Target, a putative acetyltransferase from Actinomycetes (possibly one domain of it): MTHRARGRGLTARAAATVAQWALTERGLERLELGHRVNNPASGAVARAAGFVKEGTERGKFLIDGQRFDVDTYGRLRTDPAPAFDSLPLRAGE
Starting binder, a nanobody: QVQLVESGGGLVQAGDSLRLSCAASGRTFIFNLDGWFRQALGKEREFVAVIESLTGSTYYTDSVKGRFTISRDNAKNTVYLQMNSLKPEDTAVYYCARTLFSLGDDADSSEEYDYWGQGTQVTVSS

A model of the two together, with the target as the first chain:
């Protein structure tokens, strides 16, 4: 099993880079994202990458006999880009 | 409410090819991963292959590299596993699975996958 990478900032930059690529190079107009509520780090990454929370789908997943809610997010091509340094890739990482 | 339905399994001879399909319903999220896992009788479920929905990047377990190809048809919301040069060791129930949110760090871990199909049997006789 691999462990998650370093700090949340590197993960958020990667997510923002993929999202920006999807909205520009692939020409998509809207991106959707969801995460289980018991994984709040995913929500922090989504918000840092410029996604806006749009709702919660109650009881969406059943894992080992327990139901979990899913937070859902959207990002539009016309939304402001998230705040980053001018380079999409941070030095040395 | 995503549902995953596998098809294309069957009984074949060693050296044959099969193509598995995984039809998904429901929304596709940007950070979905689509994967195939398999479980042989008496063994734990093991990772086979994964494709990232948006980028198309793929990754395979070592025992299938060069023989299996995962691909995705976005218009049909369907993931495929093309299995060439099949061996008796490939005999298993094959499951497709989808992550809700992953950037790929644990793509080979079944615990990362949120949606699972019911499986399709592949049997390779010698």

Residues are numbered sequentially along each chain as shown, not by an antibody scheme. The structures are computed models, and the effect of each swap on binding is likewise judged in silico, from how a model rates the interface; nothing here is measured.

The site on the target mixes greasy and charged surface. A helix offers A14, A15 and V18, with R8 and R26 towards its ends. Neighbouring strands bring L31, E32, L33, G34, H35 and R36, then E57, K60, F61, V70 and T72. A41, S42 and V45 sit on a second helix, with N39 and F51 in loops.

The nanobody meets this surface mainly with CDR1 and CDR3. In CDR1, R27 forms a salt bridge with the target's E57, while F29, I30 and F31 lie against the strands and the first helix. In CDR2, L54 reaches that helix. In CDR3, L100, F101 and L103 supply nonpolar contacts, D114 forms a salt bridge with the target's R36, and Y115 rests on F61. We call the best design so far the template; each mutant is made from it and compared with it.

The first mutant carries one swap, D105N, in CDR3. D105 makes only a glancing contact with the target's A5. The mutant is predicted to bind far worse, and the template stays as it is. The model no longer settles on a placement for the nanobody, so there are no new contacts to read. The swap removes a negative charge near an arginine-rich stretch of the target, which may matter, but so slight a contact does not explain so large a drop.

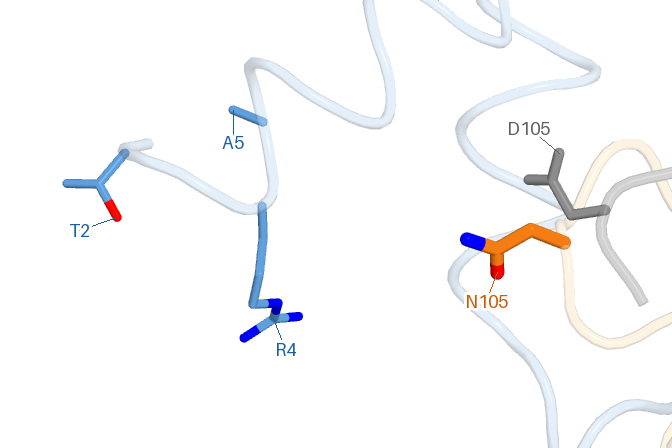
D105N, with the old side chain in gray, the new one in orange and the target's T2, R4 and A5 in blue. Throughout, dashed lines are the polar contacts of just the one model drawn; a bond that most other predictions lack is treated as absent in the text.

The next mutant combines F29Y in CDR1 with L100I and L103I in CDR3. F29 lies against the target's E32, L33 and G34; L100 covers G34, H35, R36, F61 and V70; L103 touches T11 and A15. The modelled interaction gets far weaker, with no reliable placement, and none of the swaps is kept. Isoleucine is as greasy as leucine but branches differently, and tyrosine adds a polar hydroxyl, so shape or polarity could be at fault. The three swaps came together, so we cannot say which one does the harm.

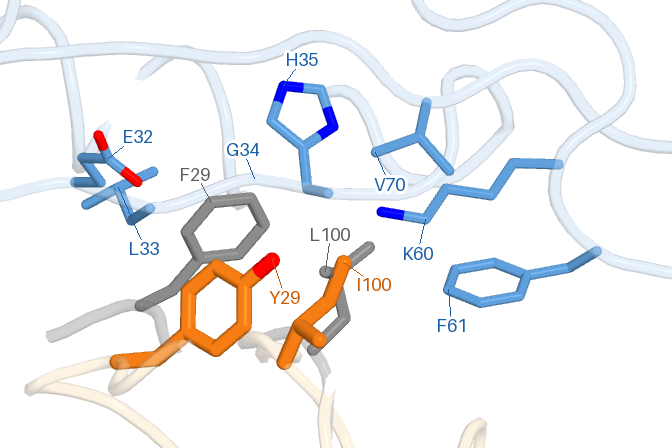
F29Y and L100I, with the target's E32, L33, G34, H35, K60, F61 and V70.

S110A is a swap further along CDR3, at a residue with no steady contact to the target. The prediction is essentially unchanged, and S110 stays in the template. A110 touches nothing on the target either, though D106 of the binder now leans on the target's H3. Losing a small hydroxyl that faces no partner would be expected to cost little.

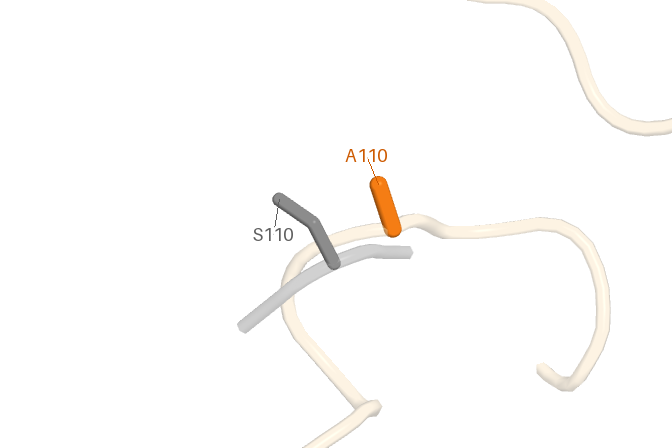
S110A, where no target residue is close enough to be drawn.

Now three swaps in three loops: T28V in CDR1, S53E in CDR2 and E112N in CDR3. None of the old residues holds a steady contact with the target. This mutant is predicted to bind better, and all three swaps enter the template. V28 now brushes the target's E32 and N112 brushes R36, while E53 still touches nothing. The whole pose shifts: L54 gives up W21 and a backbone H-bond to R26 but gains V18, I30 leaves A19, F101 gains a backbone-to-backbone H-bond with G34, and S102 gains an H-bond to N39. The gain may come from this resettling rather than from the new side chains themselves, and it cannot be assigned to any one swap.

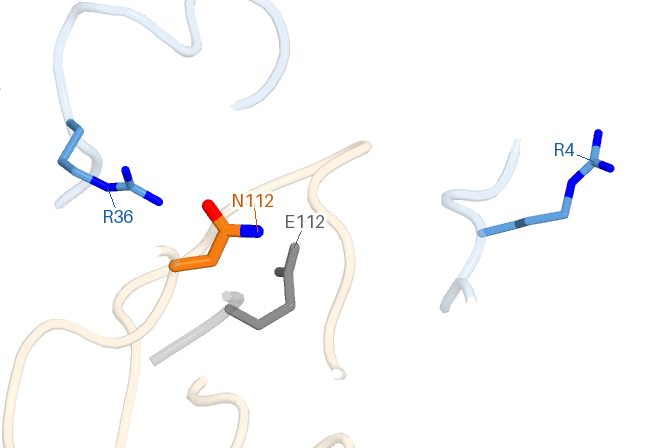
E112N, with the target's R4 and R36.

The next mutant takes L54I in CDR2 together with D108G and D114N in CDR3. In the new template L54 packs against the target's A14 and V18, the side chain of D108 forms an H-bond to the backbone of M1, and D114 holds its salt bridge with R36 while also touching F61. The modelled interaction gets far weaker and the placement is lost, so the template is unchanged. Two of the swaps remove a negative charge, one of them directly opposite an arginine, which is a plausible cause; the trio does not separate them.

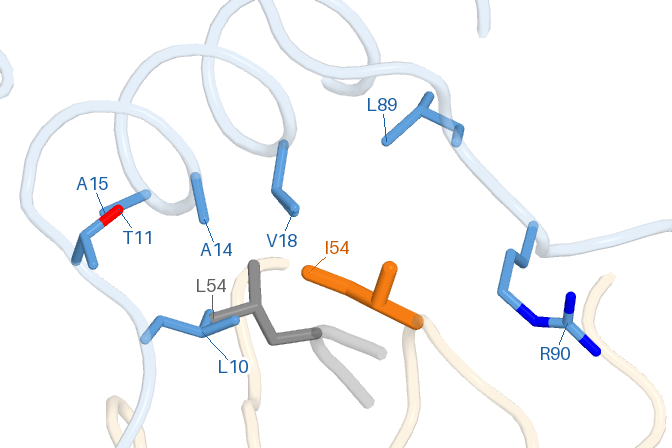
L54I, with the target's L10, T11, A14, A15, V18, L89 and R90.

Y115L is a single swap at the far end of CDR3, where Y115 rests on the target's F61. It is predicted to bind far worse, with no dependable pose, and Y115 stays. Leucine is nonpolar but has no aromatic ring, so the likely loss is a ring-against-ring contact with F61.

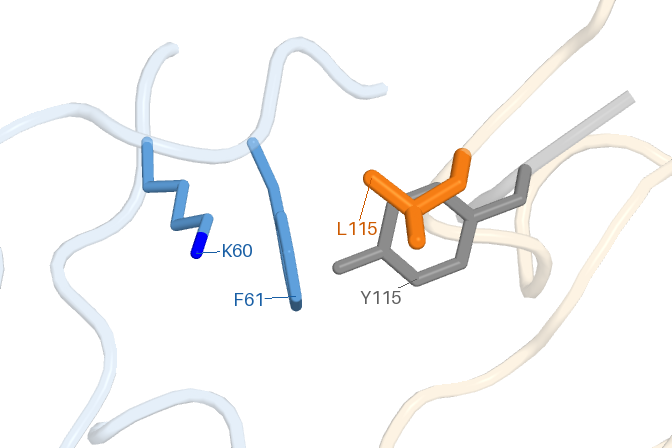
Y115L, with the target's K60 and F61.

Next come R27V and F29Y in CDR1 with N112Y in CDR3. R27 now forms salt bridges with both E32 and E57 of the target, despite sitting near the like-charged K60; F29 covers E32, L33 and G34; N112 only grazes R36. The mutant is predicted to bind worse, though it keeps a readable pose, and the template stands. V27 merely brushes E32. Y29 keeps E32 and L33, loses G34 and gains an H-bond to K60, while Y112 gains a backbone H-bond to R36. New H-bonds do not rescue this mutant. Valine cannot replace a positive charge facing two acids, which is the likeliest cost, though the swaps are not tested apart.

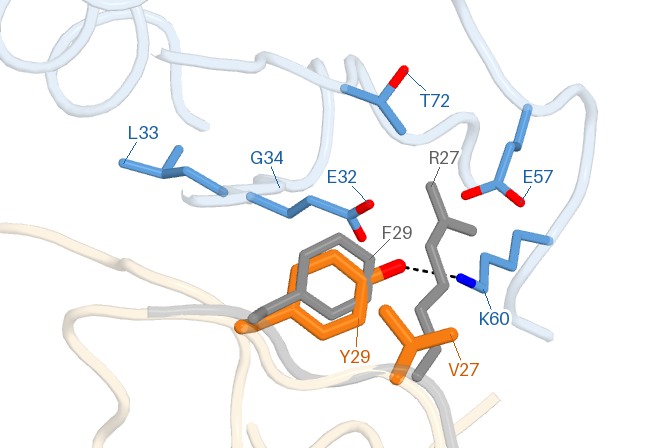
R27V and F29Y, with the target's E32, L33, G34, E57, K60 and T72.

S57N sits in CDR2, at a residue with no steady contact to the target. The modelled interaction gets stronger, and N57 joins the template. The new asparagine touches nothing on the target either; the one recorded gain is elsewhere, an H-bond from T99 in CDR3 to R36. How position 57 could bring that about is not visible in the contacts.

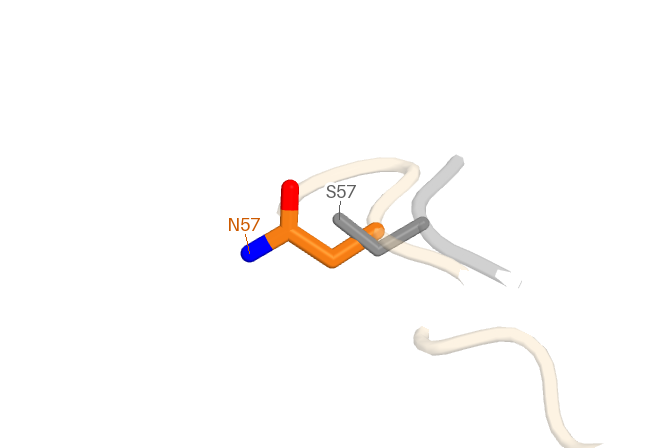
S57N, where no target residue is close enough to be drawn.

F101Y adds a single hydroxyl in the middle of CDR3. F101 packs against the target's L33, S42 and V45, and its backbone bonds with G34 and S42. The mutant is predicted to bind far worse, the pose is no longer trustworthy, and F101 is retained. The ring is still there, so the added polar group, next to largely nonpolar neighbours, is the natural suspect.

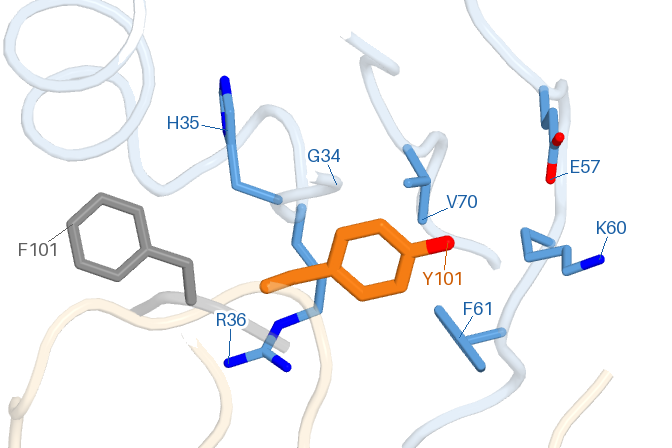
F101Y laid onto the earlier design's pose, with the target's G34, H35, R36, E57, K60, F61 and V70.

The following mutant changes three neighbours in CDR3: F101A, S102G and L103I. F101 has the contacts just described, S102 forms H-bonds to the target's R36 and N39, and L103 packs on T11, A41, S42 and V45 with backbone H-bonds to N39 and S42. The modelled interaction gets far weaker, no firm placement survives, and nothing is carried forward. F101A strips away a large aromatic side chain and S102G a hydroxyl, so lost contact area is a reasonable guess, without a way to divide the blame.

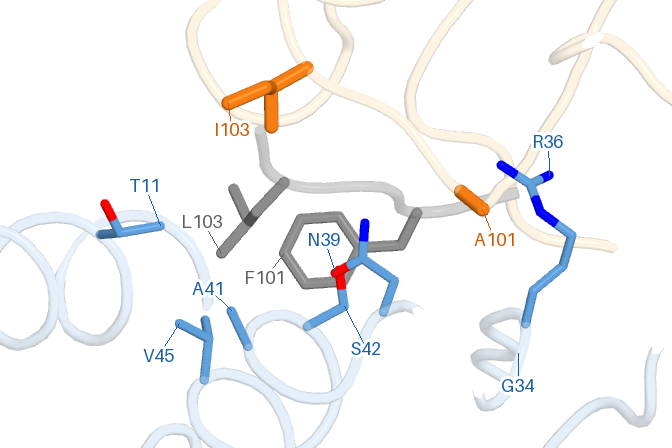
F101A and L103I laid onto the earlier design's pose, with the target's T11, G34, R36, N39, A41, S42 and V45.

Here the swaps are F31I in CDR1, L54Y in CDR2 and Y115W in CDR3. F31 packs on the target's A15, V18, L33 and F51; L54 on A14, A15 and V18; Y115 on F61. The prediction is far worse, again without a usable pose, and the template keeps all three residues. One ring is lost, and a bulkier, more polar side chain arrives beside small helix residues. Either could hurt, and the effect of tryptophan at 115 stays hidden behind them.

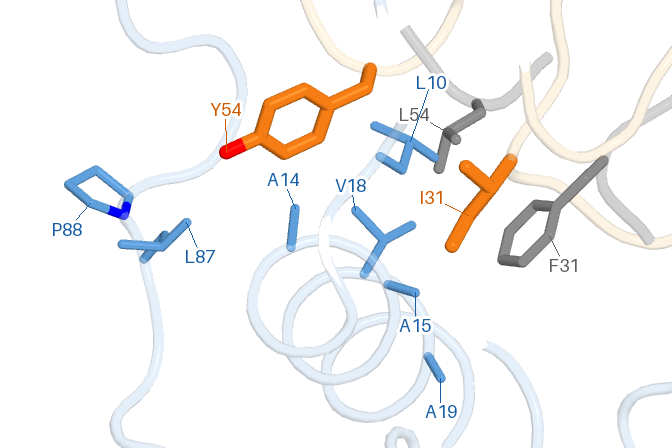
F31I and L54Y, with the target's L10, A14, A15, V18, A19, L87 and P88.

T99R places a long, positively charged side chain near the start of CDR3, where T99 has its H-bond to the target's R36. The mutant is predicted to bind far better, and R99 enters the template. Yet R99 makes no steady contact with the target. E111 gains a backbone H-bond to R36, while L100 leaves H35 and L103 loses its backbone H-bonds to N39 and S42. On paper more is lost than gained, so the contacts do not explain the improvement.

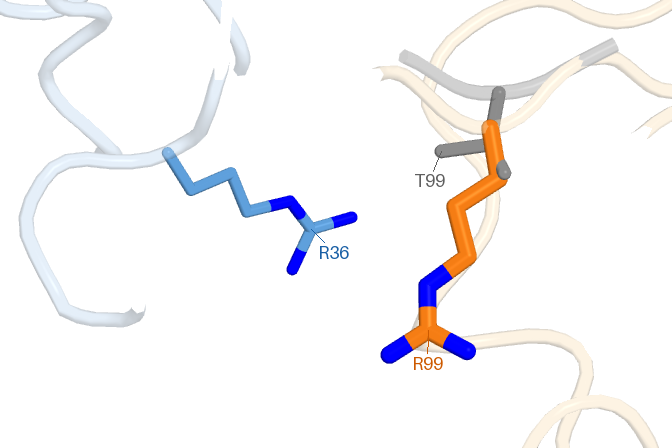
T99R, with the target's R36.

D114A tests one acid by itself. D114 forms the salt bridge with the target's R36 and also touches F61. The mutant is predicted to bind far worse, and D114 stays. This time the pose is readable: A114 still rests on F61, but the salt bridge is gone. F101 also loses its backbone bonds to G34 and S42, and E111 its backbone bond to R36. New H-bonds appear from N74 to R26 and from S102 and L103 to N39, without making up the difference. Loss of the negative charge facing R36 is the simplest reading.

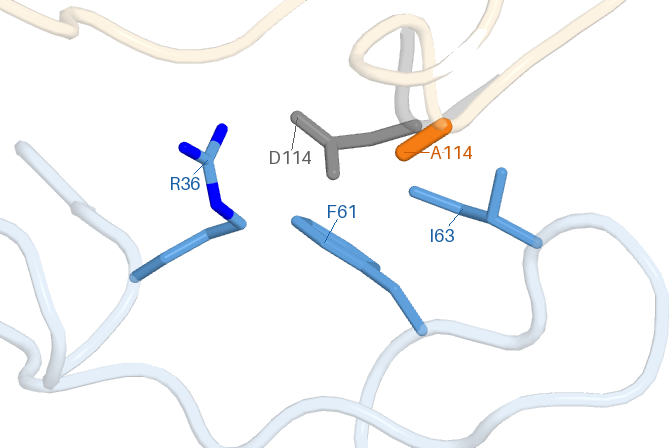
D114A, with the target's R36, F61 and I63.

N112K returns to a position that only grazes the target's R36, this time with a positive charge. The predicted binding hardly moves, and N112 is kept. K112 forms an H-bond to R36 through its backbone, S102 bonds to N39, and L103 regains backbone H-bonds to N39 and S42. These gains might be offset by placing like charges near each other.

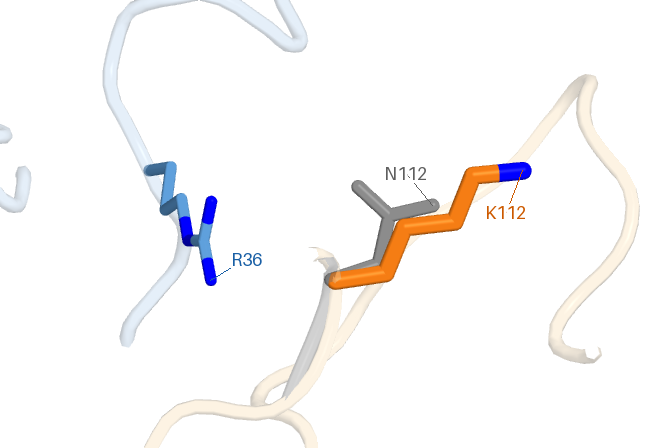
N112K, with the target's R36.

F29G removes the whole side chain that covers the target's E32, L33 and G34. The modelled interaction gets far weaker, the pose dissolves, and F29 remains. Glycine offers no side chain to fill that surface, and it also makes the loop more flexible.

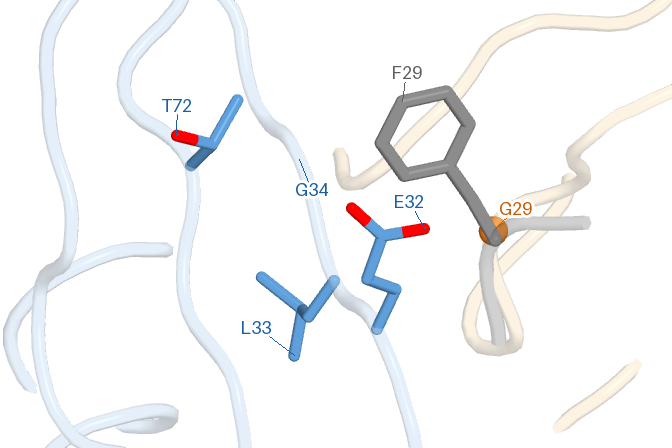
F29G laid onto the earlier design's pose, with the target's E32, L33, G34 and T72.

The next mutant joins F31L in CDR1 to N112D and D114N in CDR3. F31 packs on the target's A15, V18, L33 and F51, N112 grazes R36, and D114 forms the salt bridge with R36. It is predicted to bind far worse, with no clear placement, and the template is untouched. The negative charge moves from 114 to 112, which may not serve R36 equally well, but the lost ring at 31 is an equally open explanation.

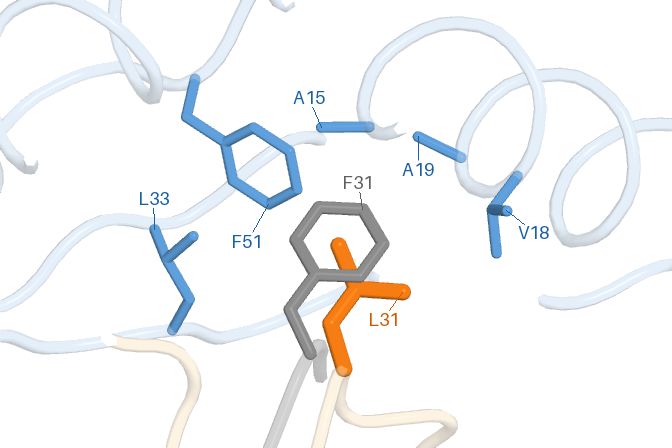
F31L, with the target's A15, V18, A19, L33 and F51.

I30M exchanges one nonpolar side chain for another in CDR1. I30 packs on the target's L31, L33 and F51 and shares a backbone-to-backbone H-bond with E32. The prediction stays level, and I30 remains. M30 keeps L31 and the backbone bond but gives up L33 and F51, while L100 picks up H35. The similar greasy character probably keeps the balance.

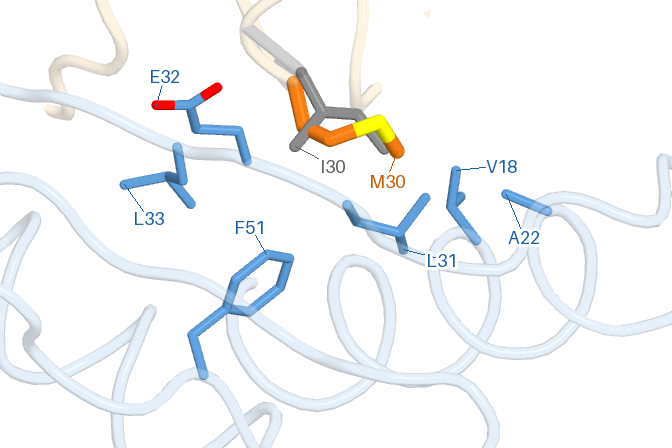
I30M, with the target's V18, A22, L31, E32, L33 and F51.

F29W offers a larger aromatic side chain where F29 covers the target's E32, L33 and G34. There is no real change in predicted binding, and F29 is kept. W29 holds all three contacts and adds T72. An aromatic, mostly nonpolar side chain seems to be what counts here, with extra size bringing no clear benefit.

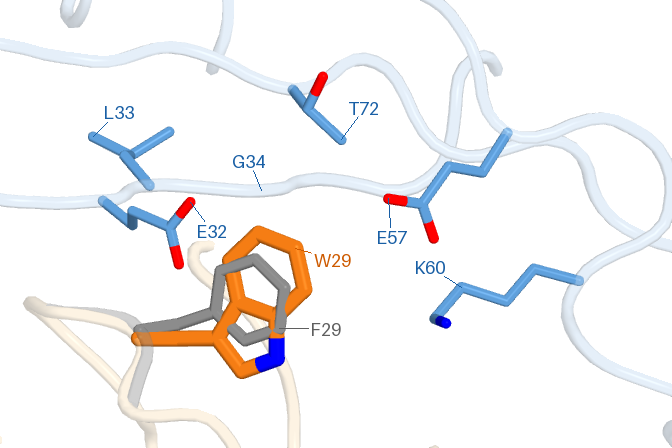
F29W, with the target's E32, L33, G34, E57, K60 and T72.

F101V keeps a nonpolar side chain but drops the ring that packs on the target's L33, S42 and V45. The mutant is predicted to bind far worse, and F101 stays. V101 still reaches L33 and keeps its backbone H-bond to S42, but loses V45, the packing on S42 and the backbone bond with G34. L100 gains H35, and S102 and L103 gain H-bonds to N39 and S42, which do not compensate. Valine is probably too small to fill the space.

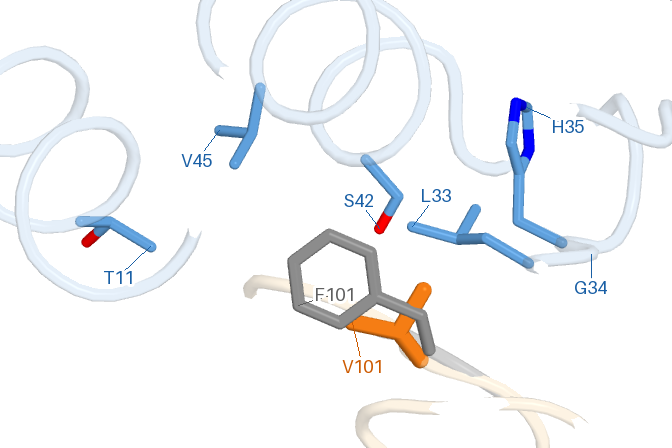
F101V, with the target's T11, L33, G34, H35, S42 and V45.

The best design overall is therefore the template with T28V, S53E, S57N, T99R and E112N, predicted to bind far better than the starting nanobody.

Final binder: QVQLVESGGGLVQAGDSLRLSCAASGRVFIFNLDGWFRQALGKEREFVAVIEELTGNTYYTDSVKGRFTISRDNAKNTVYLQMNSLKPEDTAVYYCARRLFSLGDDADSSENYDYWGQGTQVTVSS

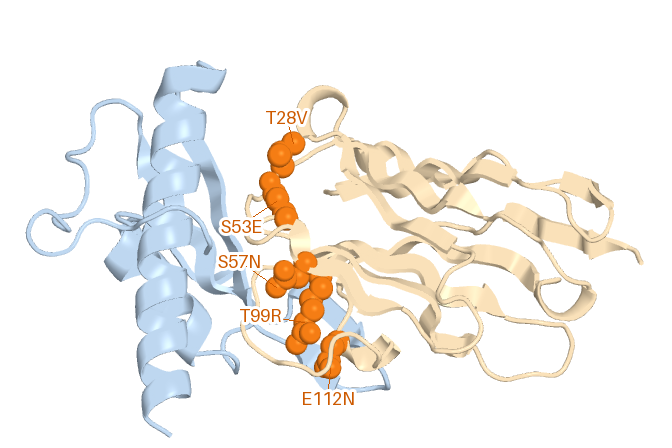
The whole final complex, with the target in pale blue, the binder in pale orange and the side chains that differ from the start as orange spheres.

What does this target want from a binder? The predictions favor phenylalanine at 101, against L33, S42 and V45: tyrosine and valine each fail there alone. They favor a large aromatic at 29, over E32, L33 and G34, where phenylalanine and tryptophan do equally well and glycine fails; tyrosine fared badly only in company, so it remains in doubt. Position 114 needs an acid to face R36, since alanine alone is costly and asparagine appears only in failed combinations. Tyrosine at 115 suits F61 and leucine does not, while tryptophan has no clean test.

Other advice is softer. Keeping R27 opposite E32 and E57, and F31, L54, L100 and L103 on their nonpolar patches, is prudent, because every mutant that changes them is predicted to do worse, though always alongside other swaps. Position 30 accepts isoleucine or methionine. Position 110 tolerates alanine, and 112 takes asparagine or lysine about equally. D105 should stay, for reasons the contacts do not show. Finally, N57 and R99 are favored without touching the target, so a contact list alone is not a full guide to where improvement can be found. The main things to avoid are trimming the aromatic side chains, adding a hydroxyl at 101 and removing the negative charge that faces R36.